# Mutating a nanobody against a KTSC domain-containing protein

Our target was a KTSC domain-containing protein from Actinomycetes.

Target sequence: MIERTFWRVMVIRDNVIIDWRVAPTSLAEAYANVLRLRYPNDQIRAKQVSDYEAAYPPDQPYDPRD

Starting nanobody, numbered sequentially along the chain: QVQLVESGGGLVQAGGSLRLSCTASGRTFSIYPMAWFRQAPGKEREFLATVDWSDGDTYYMDSVKGRFTISRDKGKNTVYLQMDSLKPEDTAVYYCTAIVIDGRVREYWGQGTQVTVSS

This is the structural model for those sequences.
Amino acid sequence: MIERTFWRVMVIRDNVIIDWRVAPTSLAEAYANVLRLRYPNDQIRAKQVSDYEAAYPPDQPYDPRD
Amino acid sequence: QVQLVESGGGLVQAGGSLRLSCTASGRTFSIYPMAWFRQAPGKEREFLATVDWSDGDTYYMDSVKGRFTISRDKGKNTVYLQMDSLKPEDTAVYYCTAIVIDGRVREYWGQGTQVTVSS
Repeated sequence: MIERTFWRVMVIRDNVIIDWRVAPTSLAEAYANVLRLRYPNDQIRAKQVSDYEAAYPPDQPYDPRD
Repeated sequence: QVQLVESGGGLVQAGGSLRLSCTASGRTFSIYPMAWFRQAPGKEREFLATVDWSDGDTYYMDSVKGRFTISRDKGKNTVYLQMDSLKPEDTAVYYCTAIVIDGRVREYWGQGTQVTVSS
């Protein structure tokens, strides 16, 4: 059985993650679009995460090497 | 564990309406988002709409925007899809999904409900 792939879609302002959503691959783009509408002037980034990591808030500050 | 049960599918004439429901039951520590997908014969599964569980914000794909409305009732753990102005190309199996957090993130899918739109 293939493990489920999840994404954390993050709103970045000055290296701070100010909001985020967790989604499976099938919904990740949709949530990125939701966040772009809500935060039109902020950077949106997605990072692949495990189902365990996804259950917790992201580490701060944002590390672009992720 | 969580179970999702869709209802409300059926046969409808073009131009008609249907309302789908999807109820989550079982151990739900928190539901994050709920969403609707559909899959027509011979096509890939298509995302349609999602609702943020906490604030009720919605997002729609262009193919259904203006015709479909997603909503939720937190007290009933239920999401709805009101489908208006139905077209034959809306014929598909409709699935609801939920993201549930319980020590880890899990995605659940219902078994689907058939919607058939005749001309």

All the structures and binding effects you will see came from computational prediction, not from the bench.

## 1. D52W

We began with D52W in the binder's CDR2, where the aspartate formed a salt bridge with target R21. The predicted call: it enhanced binding, and this mutant became the current lead.

The tryptophan lay against target R21, Y31 and V34, and its broad ring probably covered that patch better than a small acid could. Elsewhere, binder Y32 gained a hydrogen bond to the backbone of target V22, while binder P33 and A35 lost their packing on target Y31 and L27, respectively.

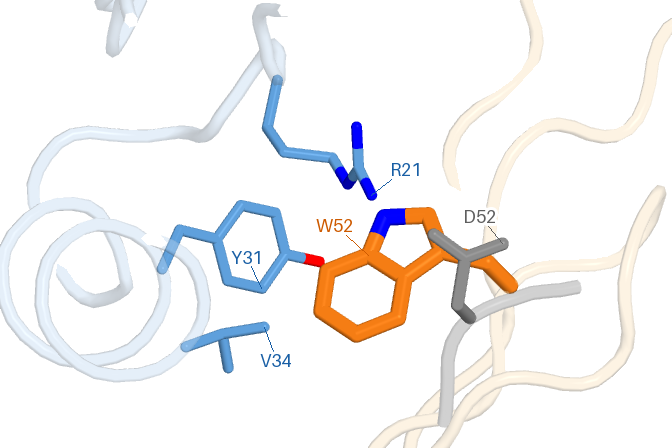
D52W is shown with target R21, Y31 and V34, with the old side chain gray, the new one orange and target residues blue. Throughout, dashed lines are the polar contacts of just the one model drawn; the text counts only contacts that most of the models share.

## 2. Y59P

Y59P replaced a CDR2 tyrosine that rested on the target's helical residues A30, N33 and V34. The predicted effect on affinity was severely detrimental.

No reliable pose emerged, so we had no new contacts to read. Proline removes both the aromatic ring and the backbone NH, and either loss could have mattered.

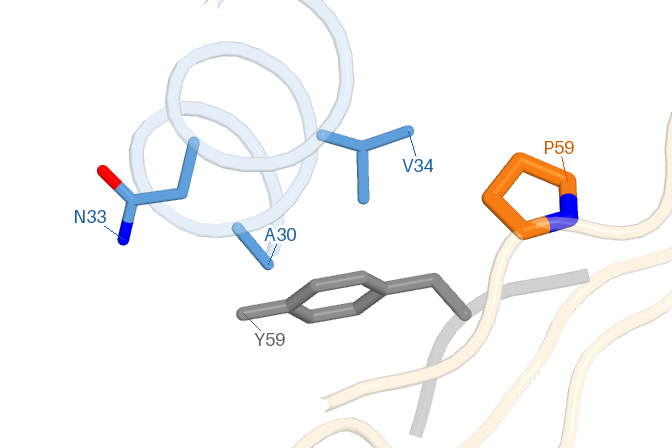
Y59P is shown with target A30, N33 and V34.

## 3. T50N

For T50N, also in CDR2, we started from a threonine that only grazed target Y31. The predicted result for binding was rough parity with the current lead, which we kept.

The asparagine hydrogen-bonded to Y31 and packed against it. Those contacts did not explain the flat outcome, though burying an amide may cost about as much as its hydrogen bond returns.

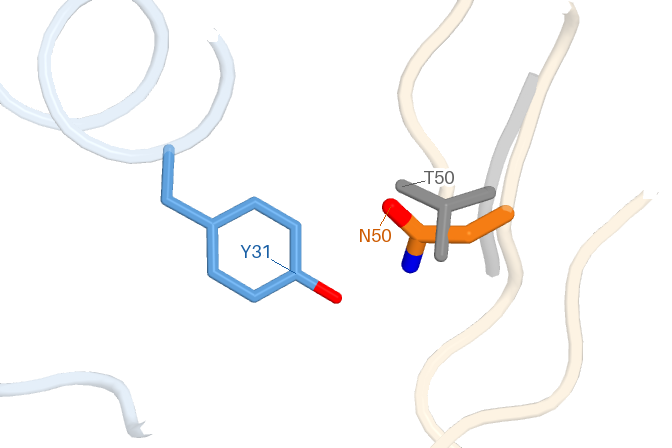
T50N is shown with target Y31.

## 4. R104G

In CDR3, binder R104 lay against target D51 and Y52, making a salt bridge to the first and a hydrogen bond to the second. We introduced R104G, and what we got was a predicted decline in binding.

This mutant could not be placed with confidence. Glycine presumably gave up the charge pairing and the packing, and may also have loosened the loop.

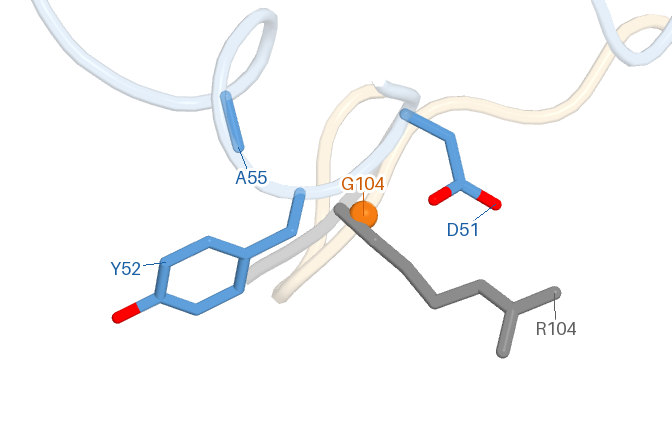
R104G is shown with target D51, Y52 and A55.

## 5. V105I

Next door, binder V105 nestled among target F6, V22, A54 and A55, with its backbone hydrogen-bonded to that of target D51. Owing to V105I, the complex was predicted to weaken.

The isoleucine kept the backbone bond and its contacts with F6, V22 and A54, but traded A55 for D51. The likely lesson was that valine already filled this hollow, and one more carbon disturbed the fit.

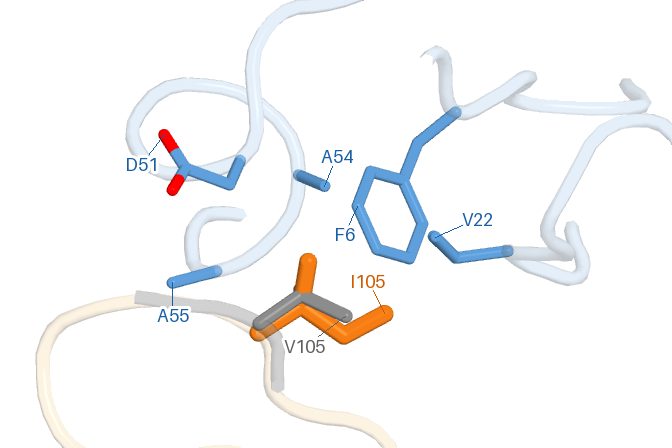
V105I is shown with target F6, V22, D51, A54 and A55.

## 6. P33S

We turned to CDR1, where binder P33 only brushed target Y31. P33S strengthened predicted binding to the target, so D52W+P33S became the current lead.

The serine made a hydrogen bond to Y31. A small polar residue apparently suited this spot, able to engage the tyrosine without crowding it. Releasing proline's constraint on the backbone may also have helped.

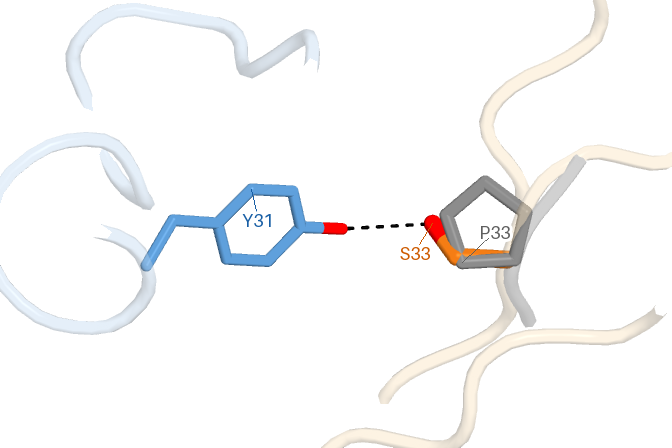
P33S is shown with target Y31.

## 7. Y59P

We looked at Y59P again, now with the binder's tyrosine lying across target A30, N33, V34 and L37. The predicted call: it sharply reduced binding.

This time we had a pose, and the proline reached only V34. Binder D55 gained a salt bridge with target R21, which did not make up the difference. The tyrosine's broad coverage of the helix was probably what the mutant lacked, though backbone strain remained possible.

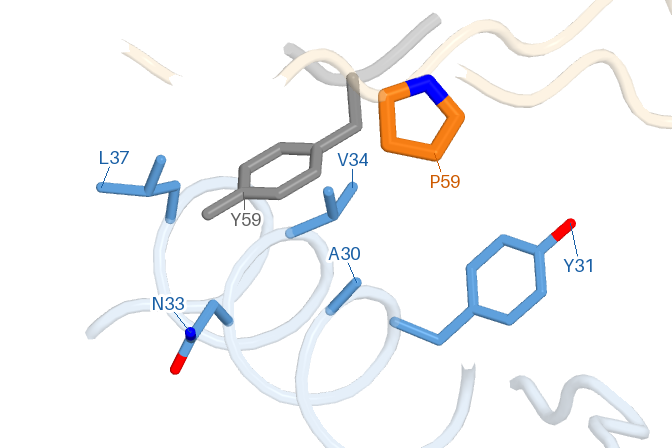
Y59P is shown with target A30, Y31, N33, V34 and L37.

## 8. I101T

I101T changed a CDR3 isoleucine that leaned on target A55. Little or no effect on affinity was expected, and the current lead stayed.

The threonine made no lasting contact with the target. Since that cost so little, the isoleucine's touch on A55 was probably a minor part of the interface.

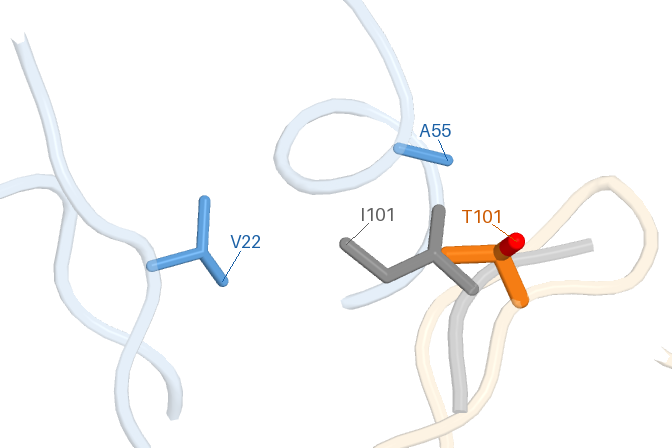
I101T is shown with target V22 and A55.

## 9. W52D

With W52D we restored the original aspartate, removing the binder tryptophan that covered target R21, Y31 and V34. The predicted result for binding was a large loss relative to the current lead.

The salt bridge to R21 returned, but the packing was gone. An exposed ion pair competes with water, so it was plausibly worth much less than the surface the ring had buried.

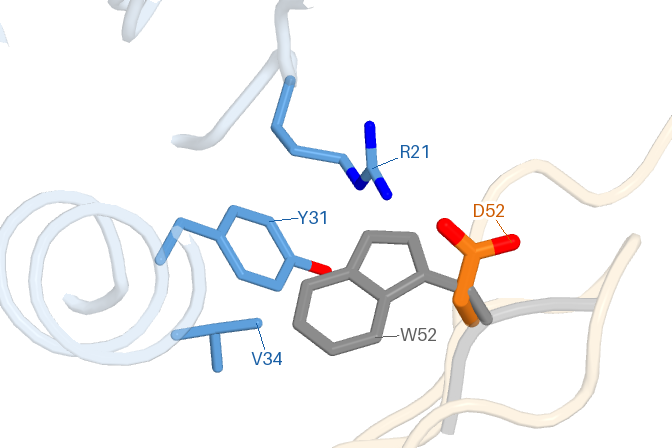
W52D is shown with target R21, Y31 and V34.

## 10. E107Q

Back in CDR3, binder E107 formed a salt bridge with target R4 and sat against target P24. We introduced E107Q and got a predicted improvement in binding, making D52W+P33S+E107Q the current lead.

The glutamine stayed against P24 and exchanged the salt bridge for a hydrogen bond to target S26. A neutral amide is cheaper to pull out of water than a carboxylate, and it can donate hydrogen bonds as well as accept them, which may explain the gain.

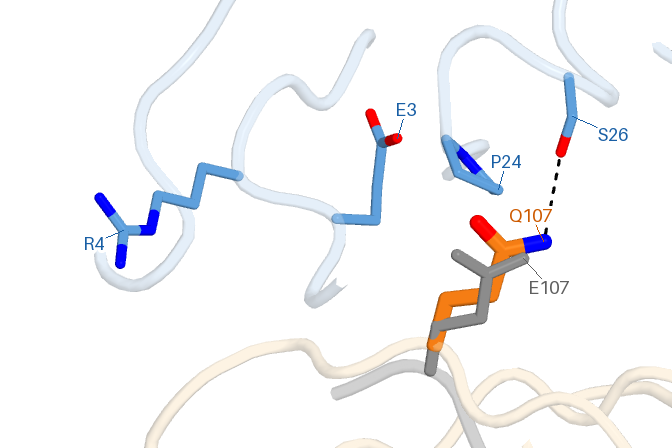
E107Q is shown with target E3, R4, P24 and S26.

## 11. R104K

R104K revisited the binder arginine that packed against target D51 and Y52, pairing with the acid and hydrogen-bonding to the tyrosine. With this mutation, the complex was predicted to hold about as well as before, so we kept the arginine.

Lysine preserved the packing and the salt bridge, losing only the hydrogen bond. Set beside the glycine mutant, this suggested that a long, positive side chain mattered more than the bond to Y52.

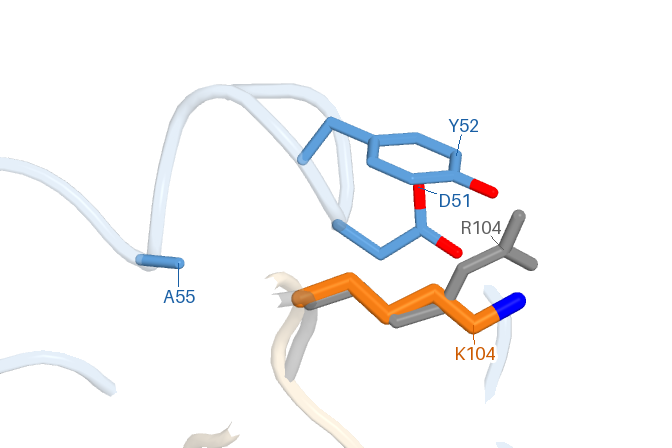
R104K is shown with target D51, Y52 and A55.

## 12. S33R

Binder S33 in CDR1 was hydrogen-bonded to target Y31. S33R greatly weakened predicted binding to the target.

The mutant had no dependable pose, so any explanation was tentative. Proline had been accommodated here and serine had done better, which suggested a space too tight for a long, charged arginine.

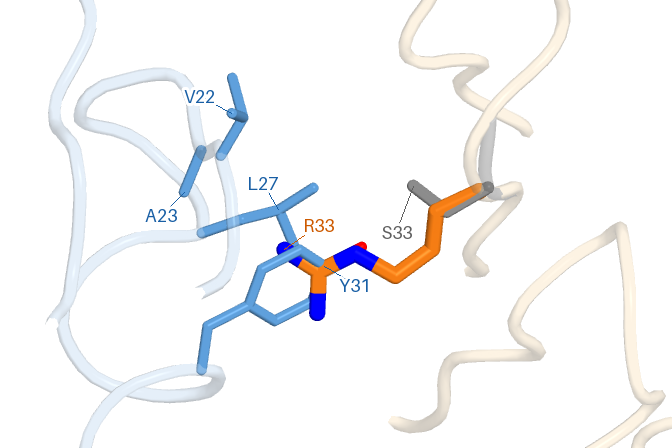
S33R is shown laid onto the earlier design's pose, with target V22, A23, L27 and Y31.

## 13. I99V

We then looked at I99V, shortening a CDR3 side chain that touched target P24 and L27. The predicted call: it did essentially nothing to binding, and the isoleucine stayed.

Valine kept P24 but no longer reached L27, and binder I101 slipped off target A55. Those contacts seemed dispensable, perhaps because binder F37 and F47 in the framework also covered L27.

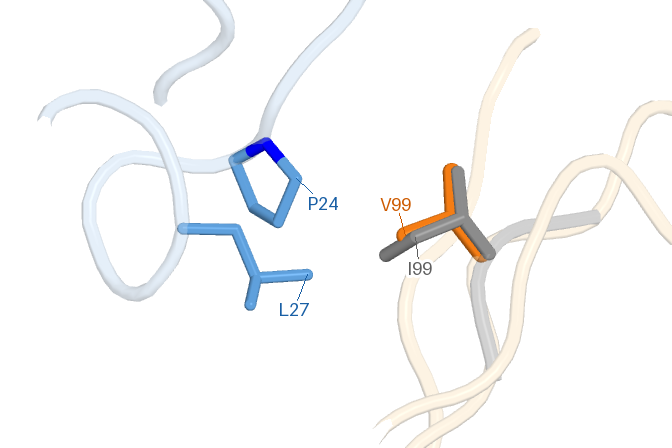
I99V is shown with target P24 and L27.

## 14. Y32R

Y32R replaced a CDR1 tyrosine that packed against target V22 and hydrogen-bonded to its backbone. The predicted effect on affinity was strongly detrimental.

The arginine only skimmed target W20, V22, A54 and A55. Binder F37 and Q107 both lost contact with target S26, and binder T58 lost its backbone hydrogen bond to target R38. A flexible charge probably suited this largely nonpolar patch poorly, and the scattered losses suggested that the tyrosine helped seat the whole binder.

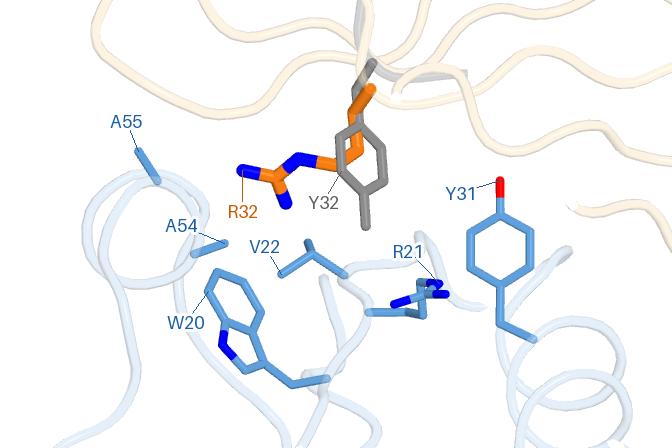
Y32R is shown with target W20, R21, V22, Y31, A54 and A55.

## 15. W52D

We examined W52D again, now alongside S33 and Q107, with the binder's tryptophan still spanning target R21, Y31 and V34. The predicted result was a steep drop in binding relative to the current lead.

Here the aspartate held no stable contact with the target. Binder Y59 gained a hydrogen bond to target N33, but those from binder T58 to target R38 and binder Q107 to target S26 disappeared. The other mutations apparently could not substitute for the ring's packing.

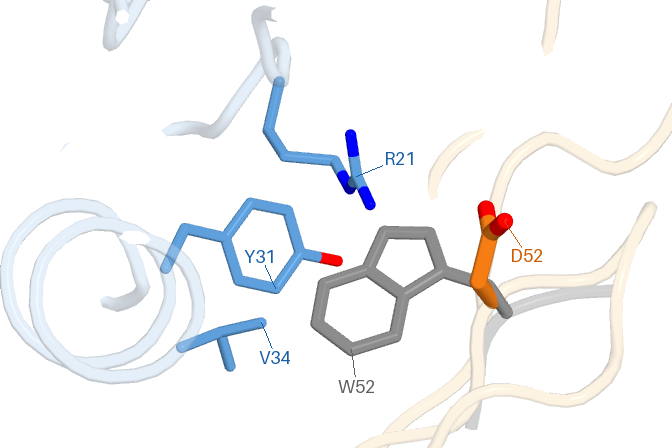
W52D is shown with target R21, Y31 and V34.

## 16. R106F

In CDR3, binder R106 formed a salt bridge with target D51. We introduced R106F and got no real shift in predicted binding, so the current lead stood.

The phenylalanine made only glancing contact with target F6, and binder I101 lost touch with target A55. The salt bridge may have been expendable because binder R104 also paired with D51.

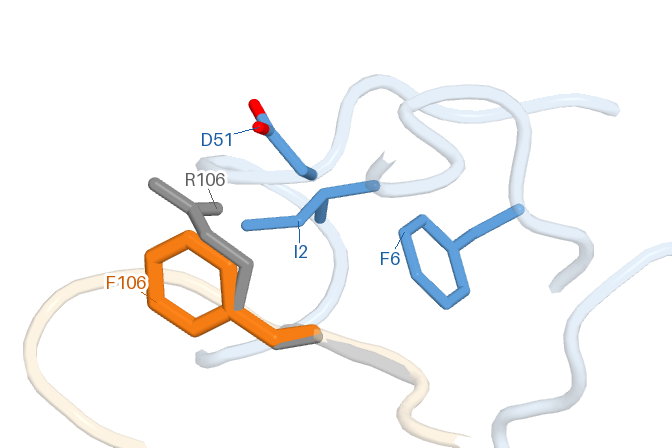
R106F is shown with target I2, F6 and D51.

## What this target wants from a binder

The best design was D52W+P33S+E107Q. It was predicted to bind far better than the starting nanobody, and its interface was modelled with confidence.

Final sequence: QVQLVESGGGLVQAGGSLRLSCTASGRTFSIYSMAWFRQAPGKEREFLATVWWSDGDTYYMDSVKGRFTISRDKGKNTVYLQMDSLKPEDTAVYYCTAIVIDGRVRQYWGQGTQVTVSS

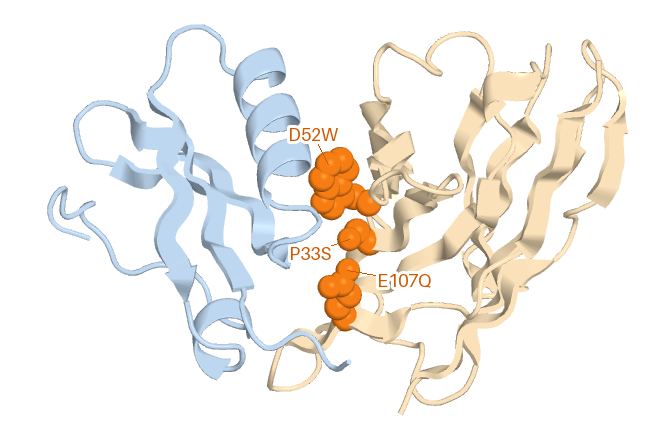
The whole final complex is shown with the target pale blue, the binder pale orange and the side chains that differ from the start as orange spheres.

So what should you take away? The predictions favored aromatic side chains at the main anchors: binder W52 over target R21, Y31 and V34, binder Y59 along the target helix, and binder Y32 against target V22. They favored a small serine at binder position 33 to engage target Y31, and a neutral glutamine at 107 beside target P24 and S26.

Near target D51, they favored a long, positive residue at binder position 104, either arginine or lysine, and valine over isoleucine at 105. Binder positions 50, 99, 101 and 106 each tolerated the one substitution tried, without gain. The framework contacts around target L27 went untested.

The predictions argued against aspartate at binder position 52, proline at 59, arginine at 32 or 33, and glycine at 104. At both 52 and 107, they preferred a neutral side chain that fitted the surface over an acid that could form a salt bridge.